Designing a minibinder against RNA polymerase subunit sigma-24

The chosen site on bacterial RNA polymerase subunit sigma-24 poses a problem of mixed chemistry. Its largely helical surface sets charged side chains beside hydrophobic ones, and a binder must cover the hydrophobic parts while leaving the charges either paired or exposed to water. All structures here are models, and every statement about binding is a prediction drawn from them rather than a measurement.

Target sequence: MRPSPDQDARYLEATVAHGRALQRLASATEANPERRRDLLQDMHVALWRSFASFDGRCSVRTWVYRVAHNVAASHVDREQRTRAPFVPLEDIEHLPSAQNLSAEVEESEALSRLNAIIRRLGPPDRQIITLYLEGLDAASIAEITGLSAGAVATRVSRLKTHLARLFQETANV

Starting binder, 67 residues: SKHMSPKRRRKLEEVLRTIKKLKKQKGEYLDLIQSGKADEEIKRKFLITDDEIYVNTVLANVLSPPN

Predicted complex (target, then binder):
């Protein structure tokens, strides 16, 4: 398959704008560093190929996230036999990575433990939390996940509640 | 419920202002990169700014009342 000039240019522009977000998604999806690098490469290959068929019916940002999250979902599906069982959003504070998490924890450790928690979430919660933290609105998240905007808003509200609980200091200690 | 301490509210407001500032800076860096006017320092600042927005977004959610 031969790339076109528009395909390469769109890919390069997308990676300039969104490359860090792809790295963050790969970290939130795959814990093993070597498999994470492979996943990230798969995202980039898929993204480059996808711009051969991008027709502009959605924004480039929406397209990038849709492609990348489809790759991430397929990766998780292939790993199901060796992956820990999914946990509902409502139960994430019971995970080992959530234990003794607080605003006092060092930033890099807090992000590492948040990623570990996110990796325990199943669809659609994993996709919603990662997209929400990248700053996408409910309509954009709905387009990527296939949920209604109302269902996304409800899940985001629950996400915010549980995030607040994960990082809460003991009251007045 | 939605009640939060004055200290926590002030910190949340500070974080939200920081996000707004960083988003403006990110846009300026991206414009320079896309117009071919960015040196390696600007490209590096773009990546740092993008990560800082993410970290501050997480912090804003930690500080916000649940709902």
């Amino acid at each position: 398959m031969r790339p076109s000039p528009d395909q390469d240019a769109r890919y390069l522009e997308a990676t300039v704008a969104h490359g860090r977000a792809l790295q963050r998604l790969a970290s939130a999806t795959e814990a093993n560093p070597e498999r994470r690098r492979d996943l990230l490469q798969d995202m980039h290959v898929a993204l480059w190929r996808s711009f051969a068929s991008f027709d502009g019916r959605c924004s480039v940002r929406t397209w990038v996230y849709r492609v990348a999250h489809n790759v991430a979902a397929s990766h998780v599906d292939r790993e199901q036999r060796t992956r820990a069982p999914f946990v509902p959003l409502e139960d994430i504070e019971h995970l080992p990575s959530a234990q003794n998490l607080s605003a006092e924890v060092e930033e890099s450790e807090a992000l590492s433990r948040l990623n570990a928690i996110i990796r325990r979430l199943g669809p659609p919660d994993r996709q919603i939390i990662t997209l929400y933290l990248e700053g996408l609105d409910a309509a954009s998240i709905a387009e990527i996940t296939g949920l209604s905007a109302g269902a996304v808003a409800t899940r985001v509200s629950r996400l915010k509640t549980h995030l607040a609980r994960l990082f809460q200091e003991t009251a007045n200690v | 419920s939605k009640h939060m301490s004055p200290k926590r509210r002030r910190k949340l407001e500070e974080v939200l202002r920081t996000i707004k500032k960083l988003k403006k800076q990110k846009g300026e860096y991206l414009d320079l990169i896309q117009s071919g006017k960015a040196d390696e320092e600007i490209k590096r600042k773009f990546l740092i700014t993008d990560d800082e927005i993410y970290v501050n977004t997480v912090l804003a959610n930690v500080l916000s009342p649940p709902n």

The binder meets the target mainly through its second helix, which holds every position substituted below. Each candidate is made from the working design, the best so far, and is compared with it. A substitution is carried forward only where stated.

D50L underperforms the starting design in silico by a wide margin. The binder's D50 lies against the target's R20 and forms a salt bridge with the target's R24. With leucine there, the model finds no reliable placement for the binder. A plausible inference is that a purely hydrocarbon side chain is a poor neighbor for these arginines.

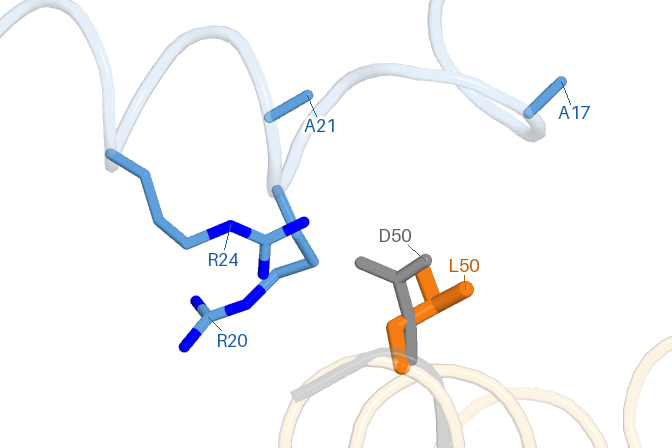
D50L, overlaid on the earlier design's pose near target A17, R20, A21 and R24, with the old side chain gray, the new one orange and target residues blue. Only one of the repeated predictions is pictured each time, with dashes for its possible hydrogen bonds; the text follows the consensus of the predictions, so the two can differ.

F46D is computed to be strongly unfavorable. The binder's F46 rests on the target's V16, and the aspartate candidate has no dependable pose from which to read new contacts. The cost could come from losing the ring or from putting a charge beside a hydrophobic residue, and this candidate alone cannot separate the two.

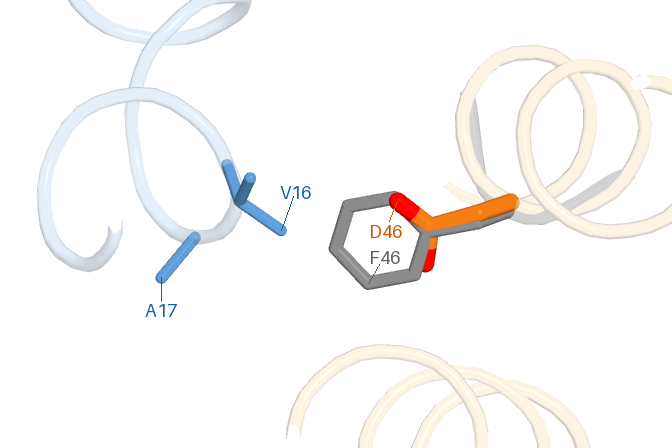
F46D, overlaid on the earlier design's pose, with target V16 and A17.

L47A greatly outperforms the starting design in silico and becomes the working design. Leucine and alanine both touch the target's R20, so the contacts do not explain the gain. Alanine is a good helix former and may let the helix settle more comfortably, but that is conjecture.

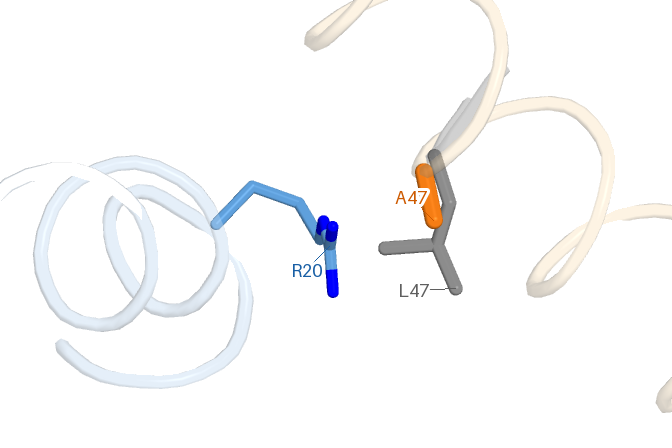
L47A beside target R20.

N61F is computed to be favorable and joins L47A in the working design. The asparagine touches and hydrogen-bonds to the target's Y132. Phenylalanine gives up that bond but stays against Y132 and also reaches the target's I129, L133, K160 and L163. Covering this mostly hydrophobic patch appears to be worth more than the polar link.

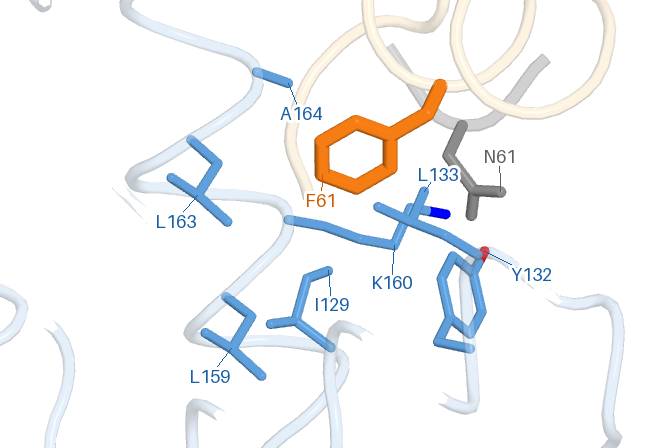
N61F among target I129, Y132, L133, L159, K160, L163 and A164.

D51T underperforms in silico. The binder's D51 forms salt bridges with the target's R20 and R24, whereas neutral threonine only grazes them. Elsewhere, the binder's V55 replaces its L59 against the target's E107, and the binder's S5 and R8 lose hydrogen bonds to the target's E169 and F167 backbone. The missing charge pairing is the likeliest cause.

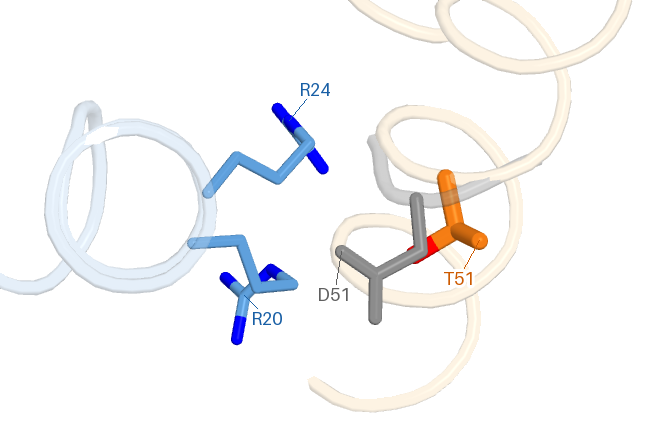
D51T facing target R20 and R24.

L59K makes no clear difference in silico. The binder's L59 leans on the target's E107, and lysine turns that contact into a salt bridge. The binder's V58 gains the target's L111, while the hydrogen bonds from S5 and R8 are lost. These changes may cancel, or the new bridge may be worth little in competition with water.

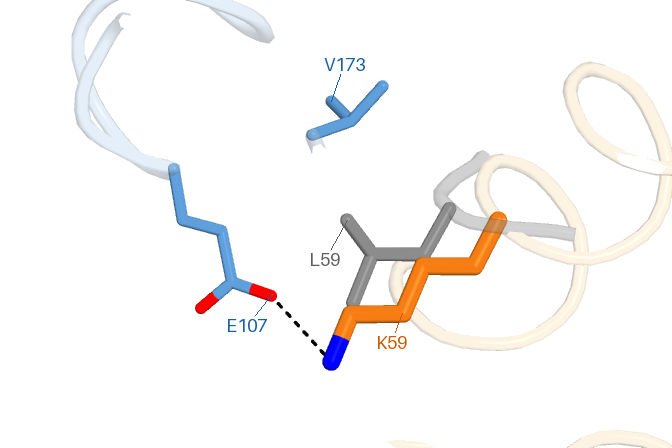
L59K with target E107 and V173.

E52L is computed to be unfavorable. Neither glutamate nor leucine at this binder position keeps up any contact with the target, so the interface offers no explanation. The glutamate may instead support the binder's own fold or suit a solvent-facing surface better.

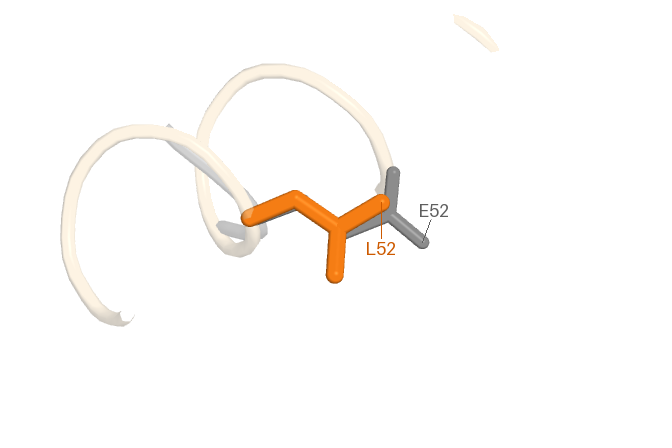
E52L, with no target residue close enough to be drawn.

With L59I, the computed outcome is essentially unchanged. Isoleucine only brushes the target's E107, where leucine makes fuller contact. The binder's D50 and V58 pick up the target's R20 and L111, respectively, and the S5 and R8 hydrogen bonds again disappear. Neither those bonds nor close contact with E107 seems essential.

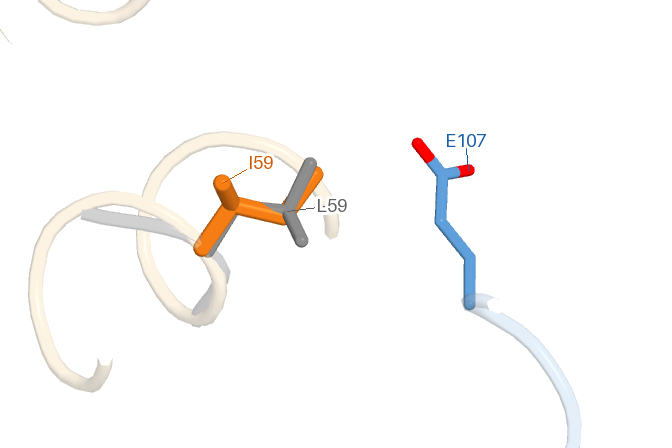
L59I next to target E107.

V58F outperforms the working design in silico and is carried forward with L47A and N61F. The binder's valine touches the target's L133, while phenylalanine extends to L114, L163 and F167 as well, apparently filling a hydrophobic hollow. The pose also shifts, bringing the binder's R44 and A47 onto the target's V105 and its D51 onto L111. The S5 and R8 hydrogen bonds go, as does the contact between binder F46 and target A17. The gain may reflect both the ring and this reseating.

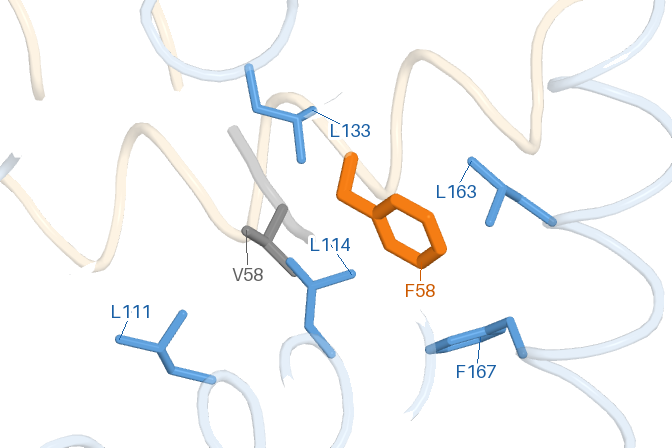
V58F among target L111, L114, L133, L163 and F167.

F61N, which restores the original asparagine, is computed to be very unfavorable. In the current pose the binder's F61 contacts the target's I129, Y132, V156, L159, K160 and L163. Asparagine recovers its hydrogen bond to Y132 but abandons the rest of the patch. The binder shifts, gaining contact with the target's A17 and losing V105. This reversal supports the inference that the position needs hydrophobic bulk.

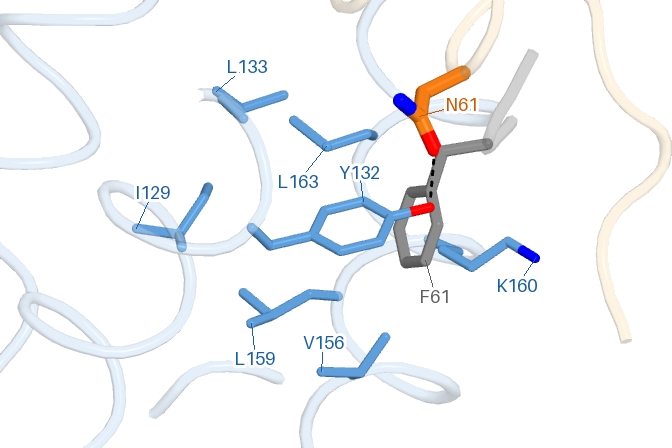
F61N with target I129, Y132, L133, V156, L159, K160 and L163.

Y54Q underperforms badly in silico. The binder's Y54 spans the target's R24, L111, L114, L133 and E134, linking the charged part of the site to the hydrophobic part. Glutamine keeps only R24 and L133, and the binder also loses contacts with the target's V105 and F167. A flexible polar side chain probably cannot cover the leucines as the ring does.

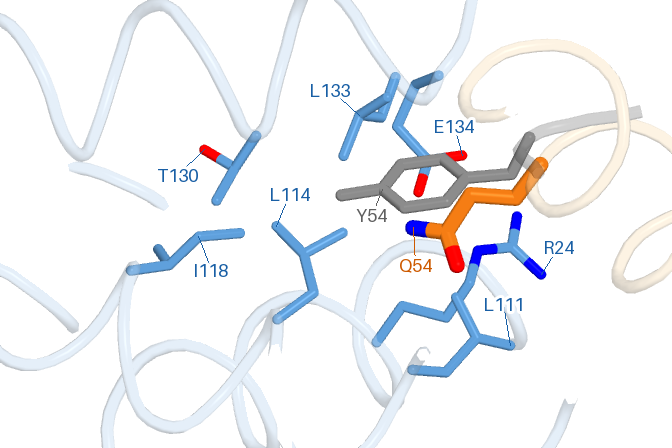
Y54Q with target R24, L111, L114, I118, T130, L133 and E134.

V55L is computed to be highly unfavorable. The binder's V55 sits against the target's A110 and L111, and leucine keeps both while adding L114. The pose moves, however: the binder's R44 and A47 leave the target's V105, A47 also leaves R20, and the binder's R8 comes close to the like-charged target residue R120. The longer side chain seems to gain locally at the expense of the overall fit.

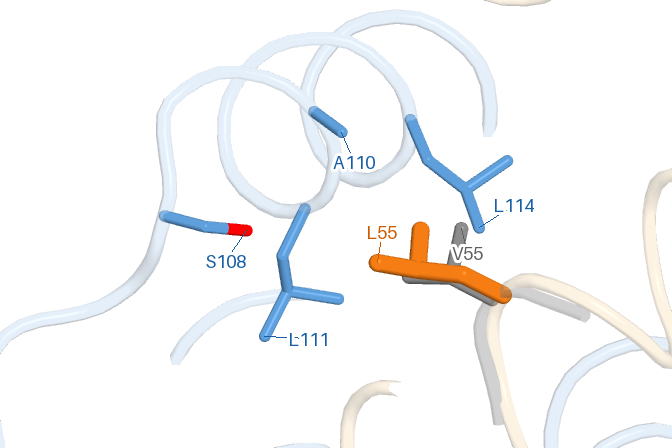
V55L near target S108, A110, L111 and L114.

A47W performs on a par with the working design in silico. The binder's alanine now touches the target's R20, S102 and V105, and tryptophan retains R20 and V105. Since so large a residue is tolerated, alanine's earlier advantage over leucine cannot simply be a matter of small size.

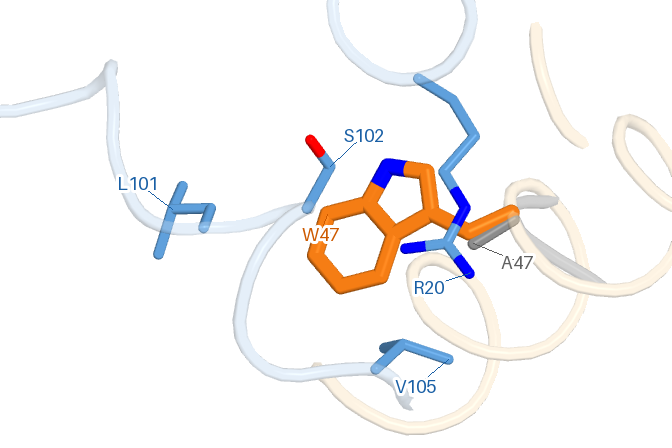
A47W with target R20, L101, S102 and V105.

D50S is computed to be neutral. Serine replaces the aspartate's salt bridge to the target's R24 with a hydrogen bond. Taken with D50L, this suggests that the position needs a polar partner for the arginine more than a full charge, although the leucine was tried in an earlier design.

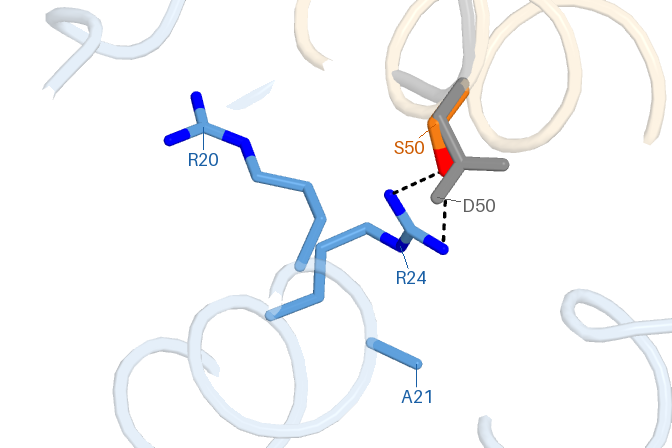
D50S beside target R20, A21 and R24.

L59R neither outperforms nor underperforms in silico. In this pose the binder's L59 touches the target's F167, whereas arginine makes only glancing contact with A110. The binder's V62 takes over at F167, which may offset the loss. As with lysine and isoleucine, the position appears forgiving.

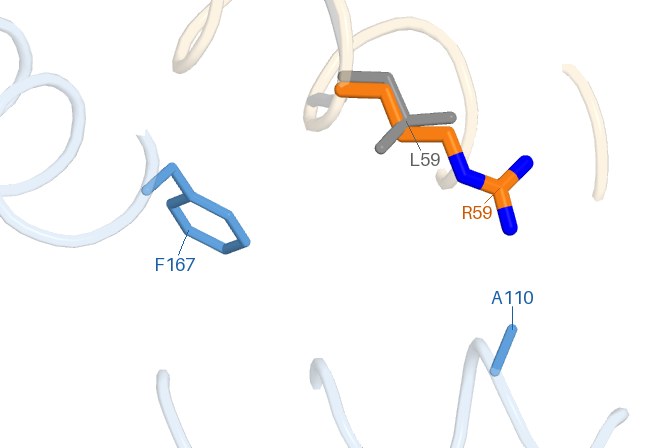
L59R near target A110 and F167.

For Y54F, the computed result is level with the working design. Phenylalanine keeps the tyrosine's contacts with the target's R24, L111, L114, L133 and E134, and adds I118. The ring seems to do the work, with the hydroxyl dispensable.

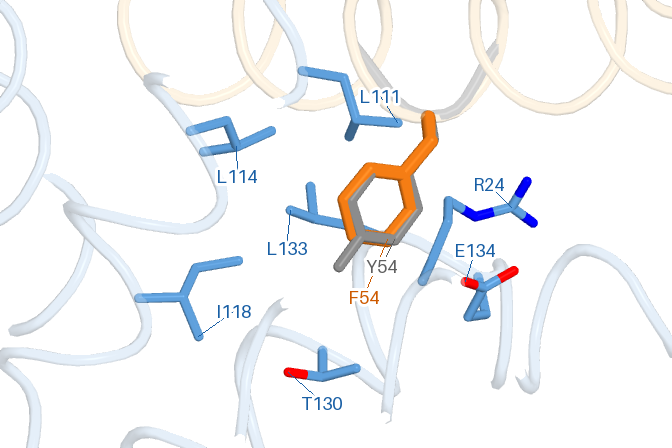
Y54F with target R24, L111, L114, I118, T130, L133 and E134.

Y54E underperforms in silico. Like glutamine, glutamate stays against the target's R24 and L133 but loses L111 and L114. It forms a salt bridge with R24, though it also lies near the negative charge of the target's E134. The bridge may explain why the penalty is milder than for glutamine, but it does not appear to replace the ring.

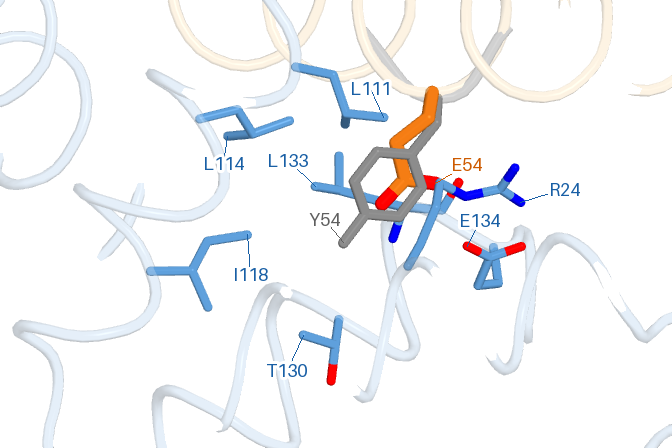
Y54E with target R24, L111, L114, I118, T130, L133 and E134.

F46S has no appreciable computed effect. In the working design the binder's F46 only skims the target's V16 and A17, and serine makes no lasting contact. The ring is therefore dispensable in this pose. The earlier F46D penalty may have come from the charge, or from the starting design's greater reliance on this contact.

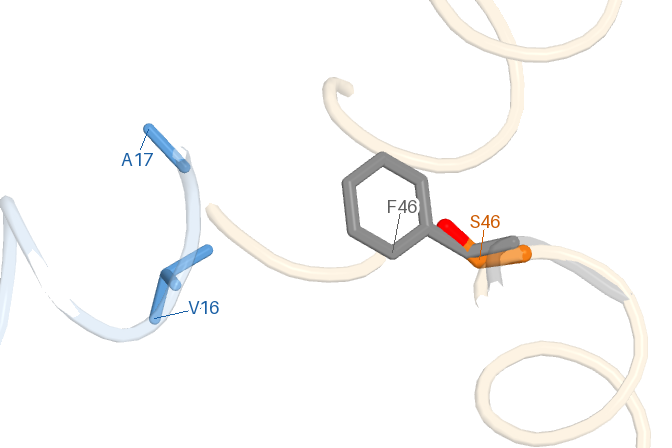
F46S near target V16 and A17.

D51T, now tried in the design carrying V58F, is again computed to be unfavorable. The aspartate touches the target's L111 and forms salt bridges with R20 and R24, while threonine keeps only a hydrogen bond to R24. The binder gains a contact with the target's Y132 but loses those with V105 and A110. The same outcome in both settings suggests that the negative charge matters here.

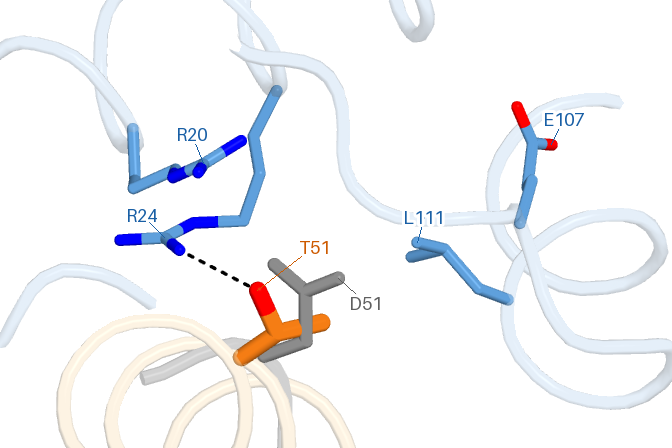
D51T with target R20, R24, E107 and L111.

The best design overall is L47A + V58F + N61F, which far outperforms the starting design in silico and has a confidently predicted interface.

Final sequence: SKHMSPKRRRKLEEVLRTIKKLKKQKGEYLDLIQSGKADEEIKRKFAITDDEIYVNTFLAFVLSPPN

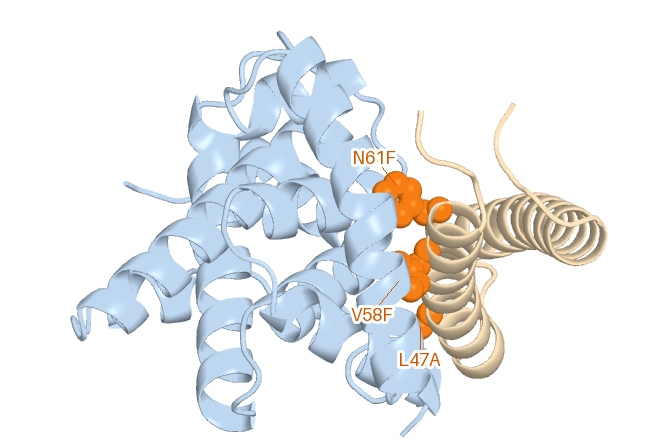
The whole final complex, with the target pale blue, the binder pale orange and the side chains that differ from the start shown as orange spheres.

The predictions favor a binder helix with aromatic side chains at positions 54, 58 and 61. Tyrosine or phenylalanine at 54 covers the target's L111, L114 and L133. Phenylalanine at 58 reaches the target's L114, L133, L163 and F167, and phenylalanine at 61 occupies the patch around I129, Y132, L159 and L163. Beside these rings, the target's R20 and R24 are best met by aspartate at binder position 51 and a small polar residue, aspartate or serine, at 50.

The models also prefer valine to leucine at binder position 55, alanine to leucine at 47, where tryptophan serves as well as alanine, and glutamate to leucine at 52. Position 59 accepts hydrophobic or positively charged residues, and 46 accepts serine in the final pose. The choices to avoid are glutamine or glutamate at 54, asparagine at 61, threonine at 51 and, judging from the starting design, leucine at 50 or aspartate at 46.